# Fitting a minibinder to a DinB-like protein

The starting design is a 94-residue minibinder that lays its second helix across the helices of its target, a DinB-like domain-containing protein from the FCB group.

Target: MNSESEKLAEFAAAVRNSTIKRLKQVPAGKENWRITPDSMSIAEIVYHLTEADEWLMKKMKNHALEPIQGKTGTVKIDDNLEFLNLINRLHHSGEKRCSFIKKLDESKLQSTIFDKRFGKKVTIWWIIVRGNLDHEIHHRGQLSAYLKALS

Starting design: MSDDFSKDFLKDFKEMLKDVLKLLKSSDSQERELAKAMLKEIAADYMYRYKLFGKYYGPYDFEDFLDFLFEFLTEEELEEIGEEYGIRVRLFKK

Predicted complex (target, then binder):
């Protein structure tokens, strides 16, 4: 029935769907809000998640690719339309991520490459689940806390 | 060692939760509620990955993970999370 890569893509889609559901609850005018001065804003989190997806897909073509880091103070959204465009870009990035994962057969998922974030060779499965999806879940937790604070 | 990744995952998981765990123990009820919101998102995805894959991929089995969550969340809060993903938390209790 469903291969490991198809199940993984389904999981990735569910993760992204929940993230976008939280982002659509952001009140108009709060797109640049941050809970503390040292935190990323809501818009910066969206941009960072899109970058993380692109990094994941590039990492498979360039095993030496340097990790990205989230940055504060680098993104400012002028209006809600711009924020909706940012969410739309995140949605399309998620679709690309799912398509990318579906193309990986099970032997590829178990193959290993070096990843500086873990300091050793790890499976491609690990890079997807721990390196990308768990990373998004962490940031979705931040978004949920932001929404709670704004409510 | 066959479980080297599992040990690293558990360590990373606890480090990732460090700030959440600190806030869960705060004397301020608002801070505890913010931390619960963060923890619920993490719990939801671990429950969904168990539903999809039929097993837990970390060093904890799923029951051990649920025991950890019950220190900080009520059964009702966990059922609300599970409902979003079509999971019944009570089906995993003995």
């Amino acid at each position: 029935m469903n291969s490991e890569s198809e199940k993984l893509a389904e999981f990735a889609a569910a993760v992204r769907n929940s993230t976008i559901k939280r982002l659509k609850q952001v009140p108009a005018g709060k797109e640049n809000w941050r809970i503390t001065p040292d935190s990323m804003s809501i818009a910066e989190i969206v941009y960072h998640l899109t970058e993380a997806d692109e990094w994941l897909m590039k990492k498979m073509k360039n095993h030496a690719l340097e990790p990205i880091q989230g940055k504060t103070g680098t993104v400012k959204i002028d209006d809600n339309l711009e924020f909706l465009n940012l969410i739309n870009r995140l949605h399309h990035s998620g679709e690309k991520r799912c398509s990318f994962i579906k193309k990986l057969d099970e032997s590829k998922l178990q193959s290993t490459i070096f990843d500086k974030r873990f300091g050793k060779k790890v499976t491609i499965w690990w890079i997807i689940v721990r390196g990308n999806l768990d990373h998004e879940i962490h940031h979705r937790g931040q978004l949920s806390a932001y929404l709670k604070a704004l409510s | 060692m066959s479980d080297d990744f599992s040990k690293d995952f558990l360590k990373d998981f606890k480090e990732m939760l460090k700030d959440v765990l600190k806030l869960l123990k705060s004397s301020d009820s608002q801070e505890r509620e913010l931390a619960k919101a963060m923890l619920k998102e993490i719990a939801a995805d671990y429950m969904y990955r168990y539903k999809l894959f039929g097993k837990y991929y970390g060093p904890y089995d799923f029951e051990d993970f649920l025991d950890f969550l019950f220190e900080f969340l009520t059964e009702e809060e966990l059922e609300e999370i599970g409902e979003e993903y079509g999971i019944r938390v009570r089906l995993f209790k003995k």

The binder's first helix and the loop before it sit near target Trp126 and Arg130, while its fourth helix reaches target Ser18, Lys21 and Arg22. All structures and outcomes here are computed, and none is measured in a laboratory.

Every change is made in the binder. Each variant is built on and compared with the best design so far, called the reference.

## 1. What happens with arginine in place of Ala37, lysine in place of Glu41 and leucine in place of Phe53?

Prediction: A large loss, with no reliable placement on the target. All lie in the second helix. In the reference, Ala37 rests on target Ser144, Phe53 lies against target Lys7 and Leu8, and Glu41 forms salt bridges with target Arg22 and Arg140. Positive charge near those arginines is a plausible cause.

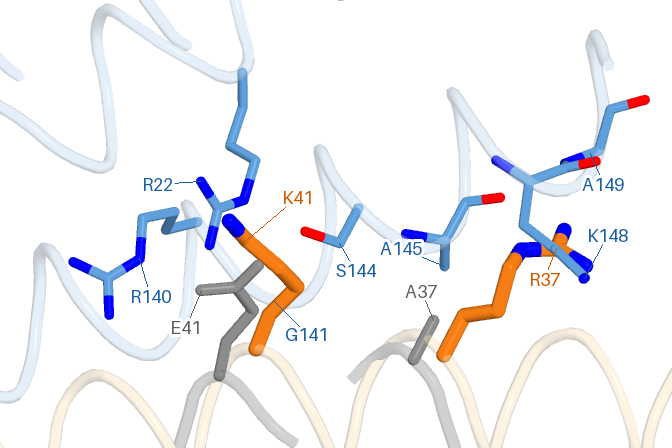
Lys41 and Arg37 near target Arg22, Arg140 and Ser144, with the variant overlaid on the earlier pose; old side chains are gray, new ones orange and target residues blue. Each close-up shows one of several predicted models, with close polar atoms joined by dashes; a bond that most other predictions lack is treated as absent in the text.

## 2. What about glutamate in place of Asp12, glutamine in place of Glu41 and tryptophan in place of Phe53?

Prediction: The variant ranks far lower, and its position is uncertain. Asp12, in the first helix, originally touches target Arg130. Glutamine keeps Glu41's shape without its charge, so lost salt bridges may matter, though the other changes could contribute.

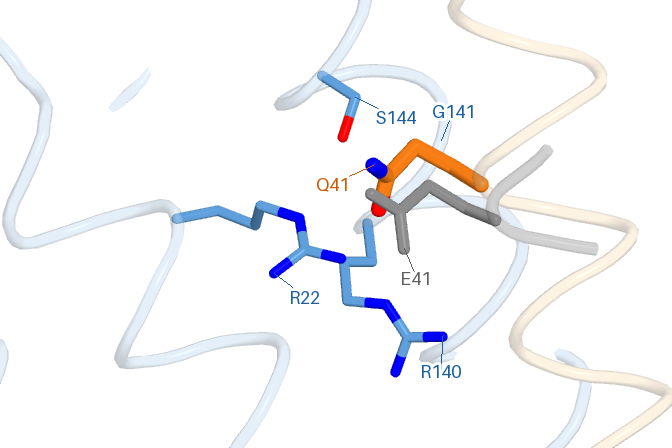
Glutamine in place of Glu41 near target Arg22 and Arg140, with the variant overlaid on the earlier pose.

## 3. How do arginine in place of Phe53, aspartate in place of Glu84 and glutamine in place of Tyr85 fare?

Prediction: They score far below the reference, with no trustworthy pose. In the fourth helix, Glu84 normally pairs with target Lys21 and Arg22, and Tyr85 hydrogen-bonds to target Ser18. Shorter side chains may not reach, and Arg53 would bring positive charge toward target Lys7.

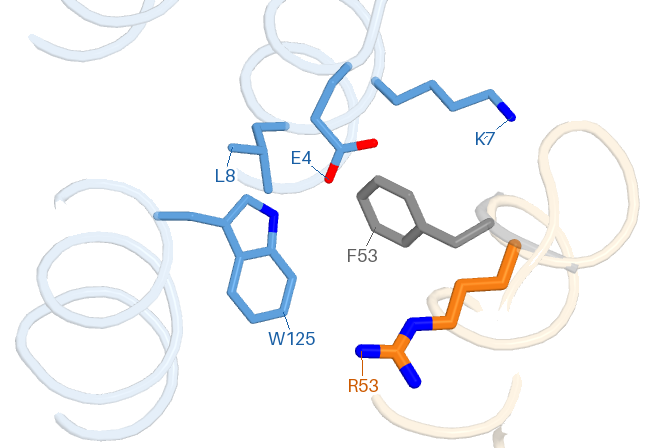
Arginine in place of Phe53, with target Glu4, Lys7, Leu8 and Trp125.

## 4. What follows from histidine in place of both Phe9 and Asp12, and phenylalanine in place of Tyr48?

Prediction: The ranking holds about level. In the first helix, His9 keeps target Trp126 but loses Arg130, while His12 touches both and target Phe118. In the second, Phe48 stays against target Phe11 and Ala14 without the hydrogen bond to Glu10, suggesting that bond is dispensable. The reference stays.

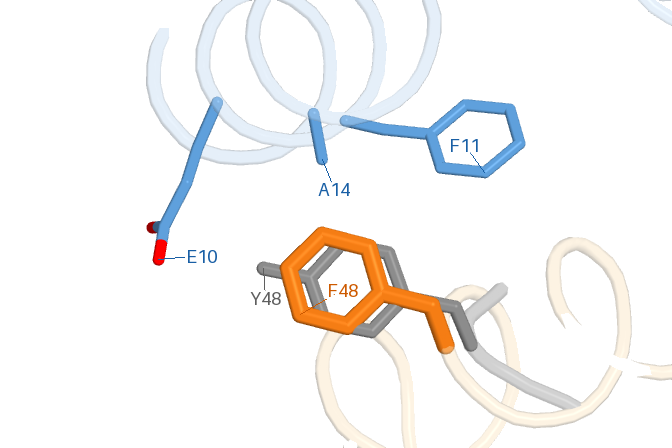
Phenylalanine in place of Tyr48, with target Glu10, Phe11 and Ala14.

## 5. What do tryptophan in place of Phe5 and lysine in place of Glu41 do?

Prediction: Modelled binding is much weaker, and no dependable pose emerges. Phe5, in the opening loop, had lain against target Val122 and Trp126. Tryptophan may crowd that spot, but the repeated charge reversal at position 41 is the likelier explanation.

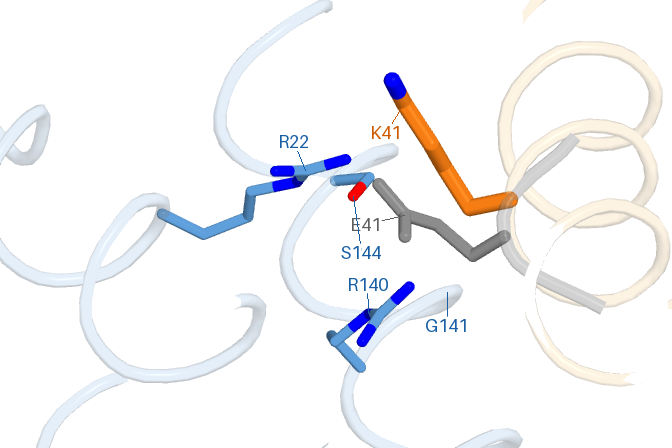
Lysine in place of Glu41, with target Arg22, Arg140, Gly141 and Ser144.

## 6. What comes of tyrosine in place of Ile42, glycine in place of Asp45 and isoleucine in place of Leu52?

Prediction: A gain, making this the reference. Along the second helix, Tyr42 keeps target Ile137 and adds packing and a hydrogen bond with His138. Ile52 adds target Lys7 to its contacts with Glu10 and Phe11. Together these may outweigh what Gly45 gives up: a salt bridge to target Arg140 and most of the packing on Phe11 and Ile137.

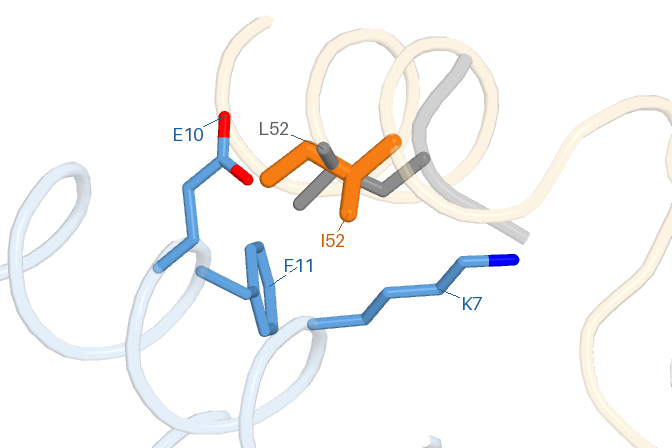
Isoleucine in place of Leu52, with target Lys7, Glu10 and Phe11.

## 7. How do glutamate in place of Met38, phenylalanine in place of Lys51 and valine in place of Phe92 compare?

Prediction: The variant comes out behind. Met38, in the second helix, covers target Gly141 and Ala145, whereas Glu38 keeps only Gly141. A charge probably suits this nonpolar patch poorly. Positions 51 and 92 make no lasting target contact before or after.

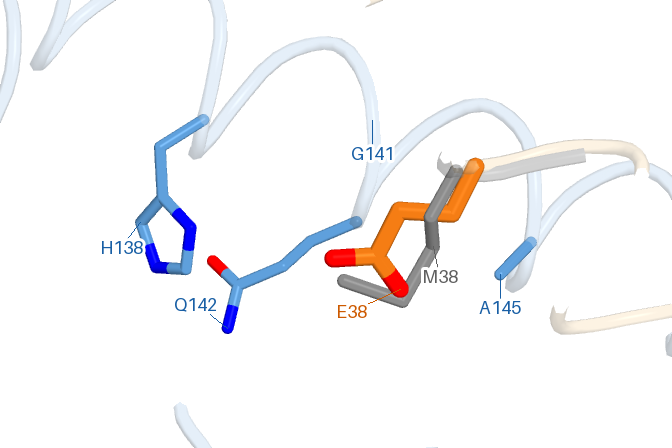
Glutamate in place of Met38, with target His138, Gly141, Gln142 and Ala145.

## 8. What happens with glutamate in place of Phe13, arginine in place of Gln30 and proline in place of Glu41?

Prediction: A large loss, and the binder shifts. Pro41 cannot form the salt bridges to target Arg22 and Arg140 and may distort the helix. Binder Tyr42 also loses target His138. Glu13 gains a salt bridge to target Arg130 but sits near the like-charged Asp134, and Arg30 adds a hydrogen bond to the backbone of target Ala149. These additions apparently cannot compensate.

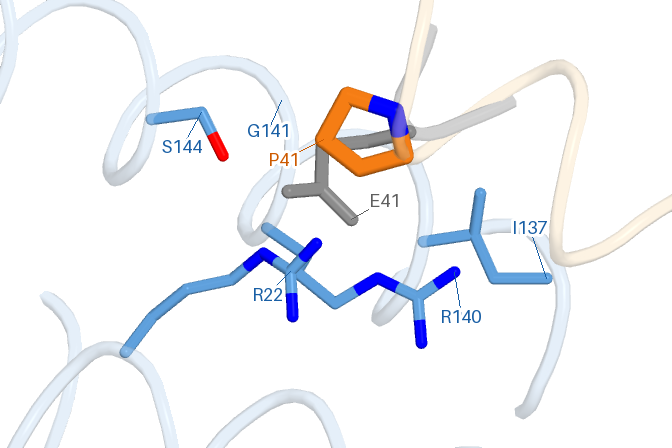
Proline in place of Glu41, with target Arg22, Arg140 and Ser144.

## 9. What about threonine in place of Leu17, valine in place of Ala37 and lysine in place of Arg49?

Prediction: Modelled binding is stronger, and all three carry forward. The larger Val37 reaches target Lys148 as well as Ser144, which may help. Lys49, further along that helix, preserves the packing on target Phe11 and the salt bridge to Asp134. Position 17 stays off the interface. Elsewhere, binder Asp12 gains a salt bridge to target Arg130, though close to the like-charged Asp134.

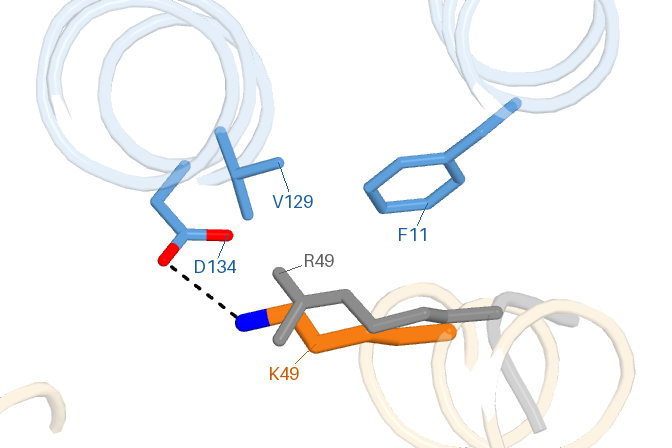
Lysine in place of Arg49, with target Phe11, Val129 and Asp134.

## 10. How do threonine in place of Val37, leucine in place of Met38 and leucine in place of Glu84 fare?

Prediction: They rank far lower. The more polar Thr37 loses target Lys148, the branched Leu38 trades target Ala145 for Gln142, and Leu84 gives up the salt bridge to target Arg22. Any of these could contribute.

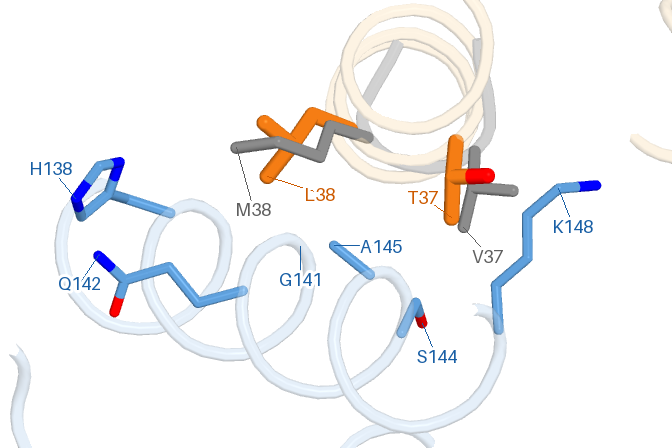
Leucine in place of Met38 and threonine in place of Val37, with target Gln142, Ser144, Ala145 and Lys148.

## 11. What follows from glutamate in place of Asp4, valine in place of Leu34 and isoleucine in place of Glu41?

Prediction: The variant falls far behind and cannot be placed reliably. In the reference, Asp4 in the opening loop hydrogen-bonds to target Thr123, and Leu34 in the second helix covers target Ala145, Lys148 and Ala149. Valine offers less reach, and Ile41 has no charge to offer the target's arginines.

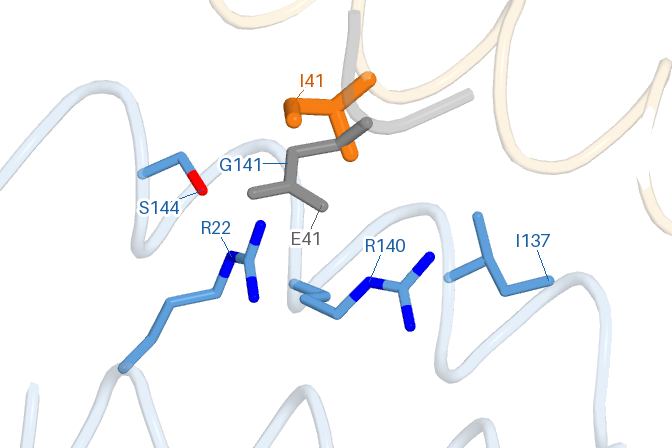
Isoleucine in place of Glu41, with target Arg22, Arg140 and Ser144.

## 12. What do aspartate in place of Glu33, phenylalanine in place of Ala44 and alanine in place of Tyr46 do?

Prediction: This second-helix variant scores below the reference. The shorter Asp33 no longer reaches target Lys148, and Ala46 loses a faint contact with target Arg130 and Asp134. Phe44 only grazes target Arg22 and Arg140, so its bulk seems to add little.

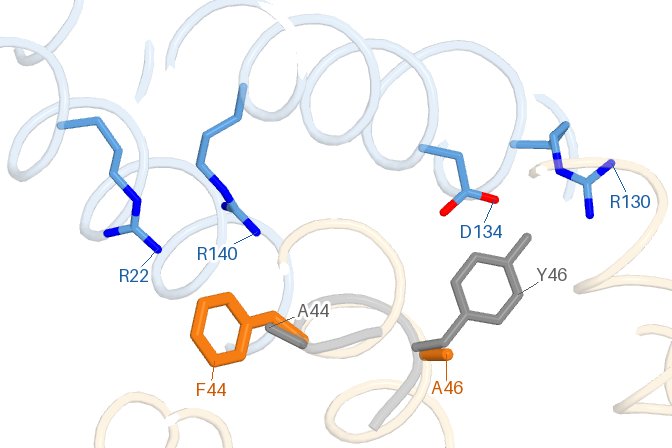
Phenylalanine in place of Ala44 and alanine in place of Tyr46, with target Arg22, Arg130, Asp134 and Arg140.

## 13. What comes of proline in place of Ser29, lysine in place of Tyr48 and leucine in place of Ile52?

Prediction: The ranking barely moves, so the reference stays. Lys48 forms a salt bridge with target Glu10 but loses Ala14, while Leu52 swaps target Lys7 for Phe11. These trades may cancel. Position 29 remains clear of the target.

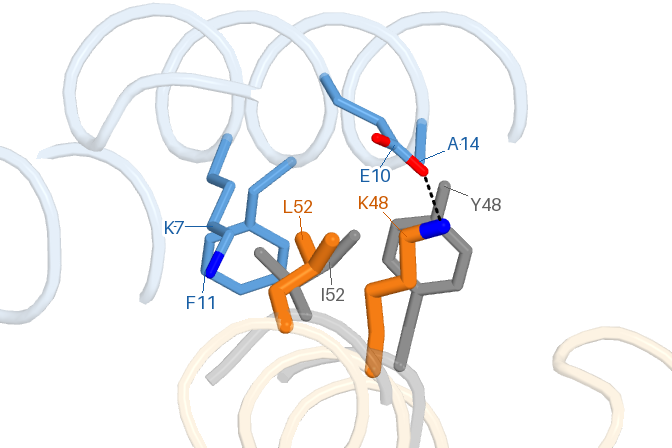
Lysine in place of Tyr48 and leucine in place of Ile52, with target Lys7, Glu10, Phe11 and Ala14.

## 14. How do isoleucine in place of Met16, glycine in place of Val37 and isoleucine in place of Tyr85 compare?

Prediction: A large loss. In the first helix, Ile16 keeps target Asp134 but loses Arg130. Gly37 loses target Lys148 and only brushes Ser144, and Ile85 lacks the hydroxyl that bonds to target Ser18. The setback may be cumulative.

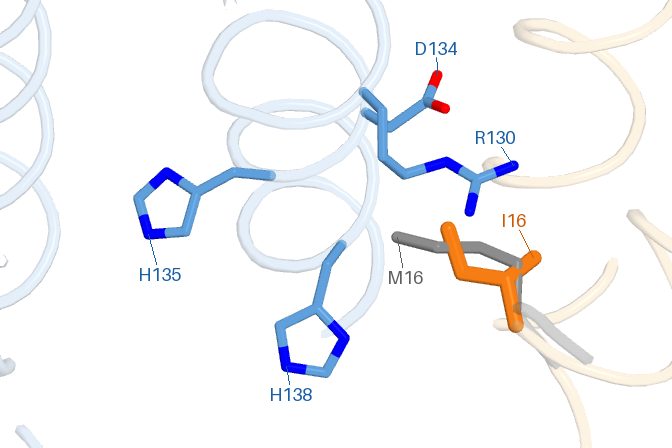
Isoleucine in place of Met16, with target Arg130 and Asp134.

## 15. What happens with leucine in place of Tyr48 and aspartate in place of Lys55?

Prediction: The variant ranks higher and becomes the reference. Lys55, in the second helix, sits near the equally positive target Lys7, and Asp55 forms a salt bridge there instead. Leu48 loses target Glu10 but keeps Phe11 and Ala14. The charge reversal is a plausible source of the gain, though it is not tested alone.

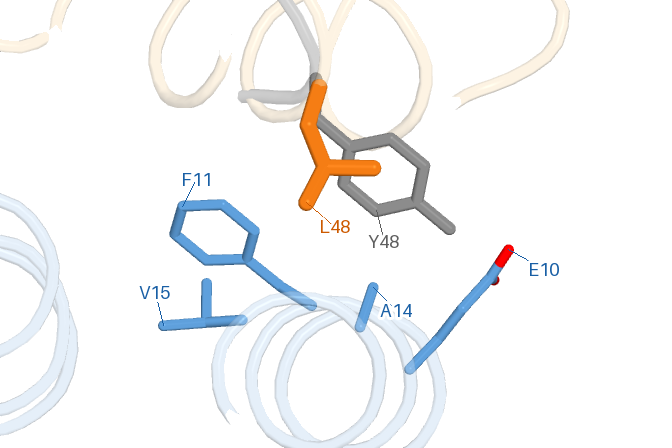
Leucine in place of Tyr48, with target Glu10, Phe11, Ala14 and Val15.

## What does this target want from a binder?

The best design overall is variant 15, which ranks far above the start and has a confidently modelled interface. It carries Thr17, Val37, Tyr42, Gly45, Leu48, Lys49, Ile52 and Asp55.

Final design: MSDDFSKDFLKDFKEMTKDVLKLLKSSDSQERELAKVMLKEYAAGYMLKYKIFGDYYGPYDFEDFLDFLFEFLTEEELEEIGEEYGIRVRLFKK

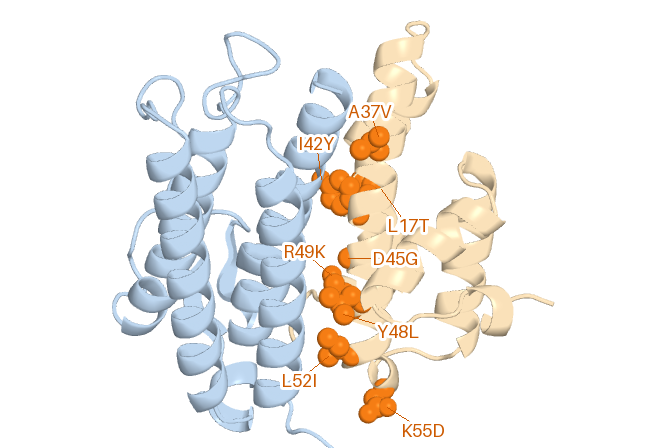
The final complex, with the target pale blue, the binder pale orange and side chains that differ from the start as orange spheres.

Because changes always come in groups, individual preferences are inferred. The predictions most consistently favor Glu41, which pairs with target Arg22 and Arg140 and hydrogen-bonds to Ser144. Every variant replacing it ranks far lower.

Along the same helix, they favor nonpolar Leu34, Val37 and Met38 against the target stretch from Gly141 to Ala149, and a hydrogen-bonding ring, Tyr42, at target His138. Leu48, Ile52 and Phe53 supply nonpolar packing around target Phe11, although position 48 tolerates varied side chains.

They also favor complementary charges: Glu33 at target Lys148, Lys49 at target Asp134, Asp55 at target Lys7 and Glu84 at target Arg22. On the flanks, they favor keeping Met16 against target Arg130 and the hydroxyl of Tyr85 at target Ser18.

The predictions argue against removing or reversing the charge at binder position 41, placing charge on the patch covered by Met38, and shortening the side chains at positions 33, 37, 84 and 85.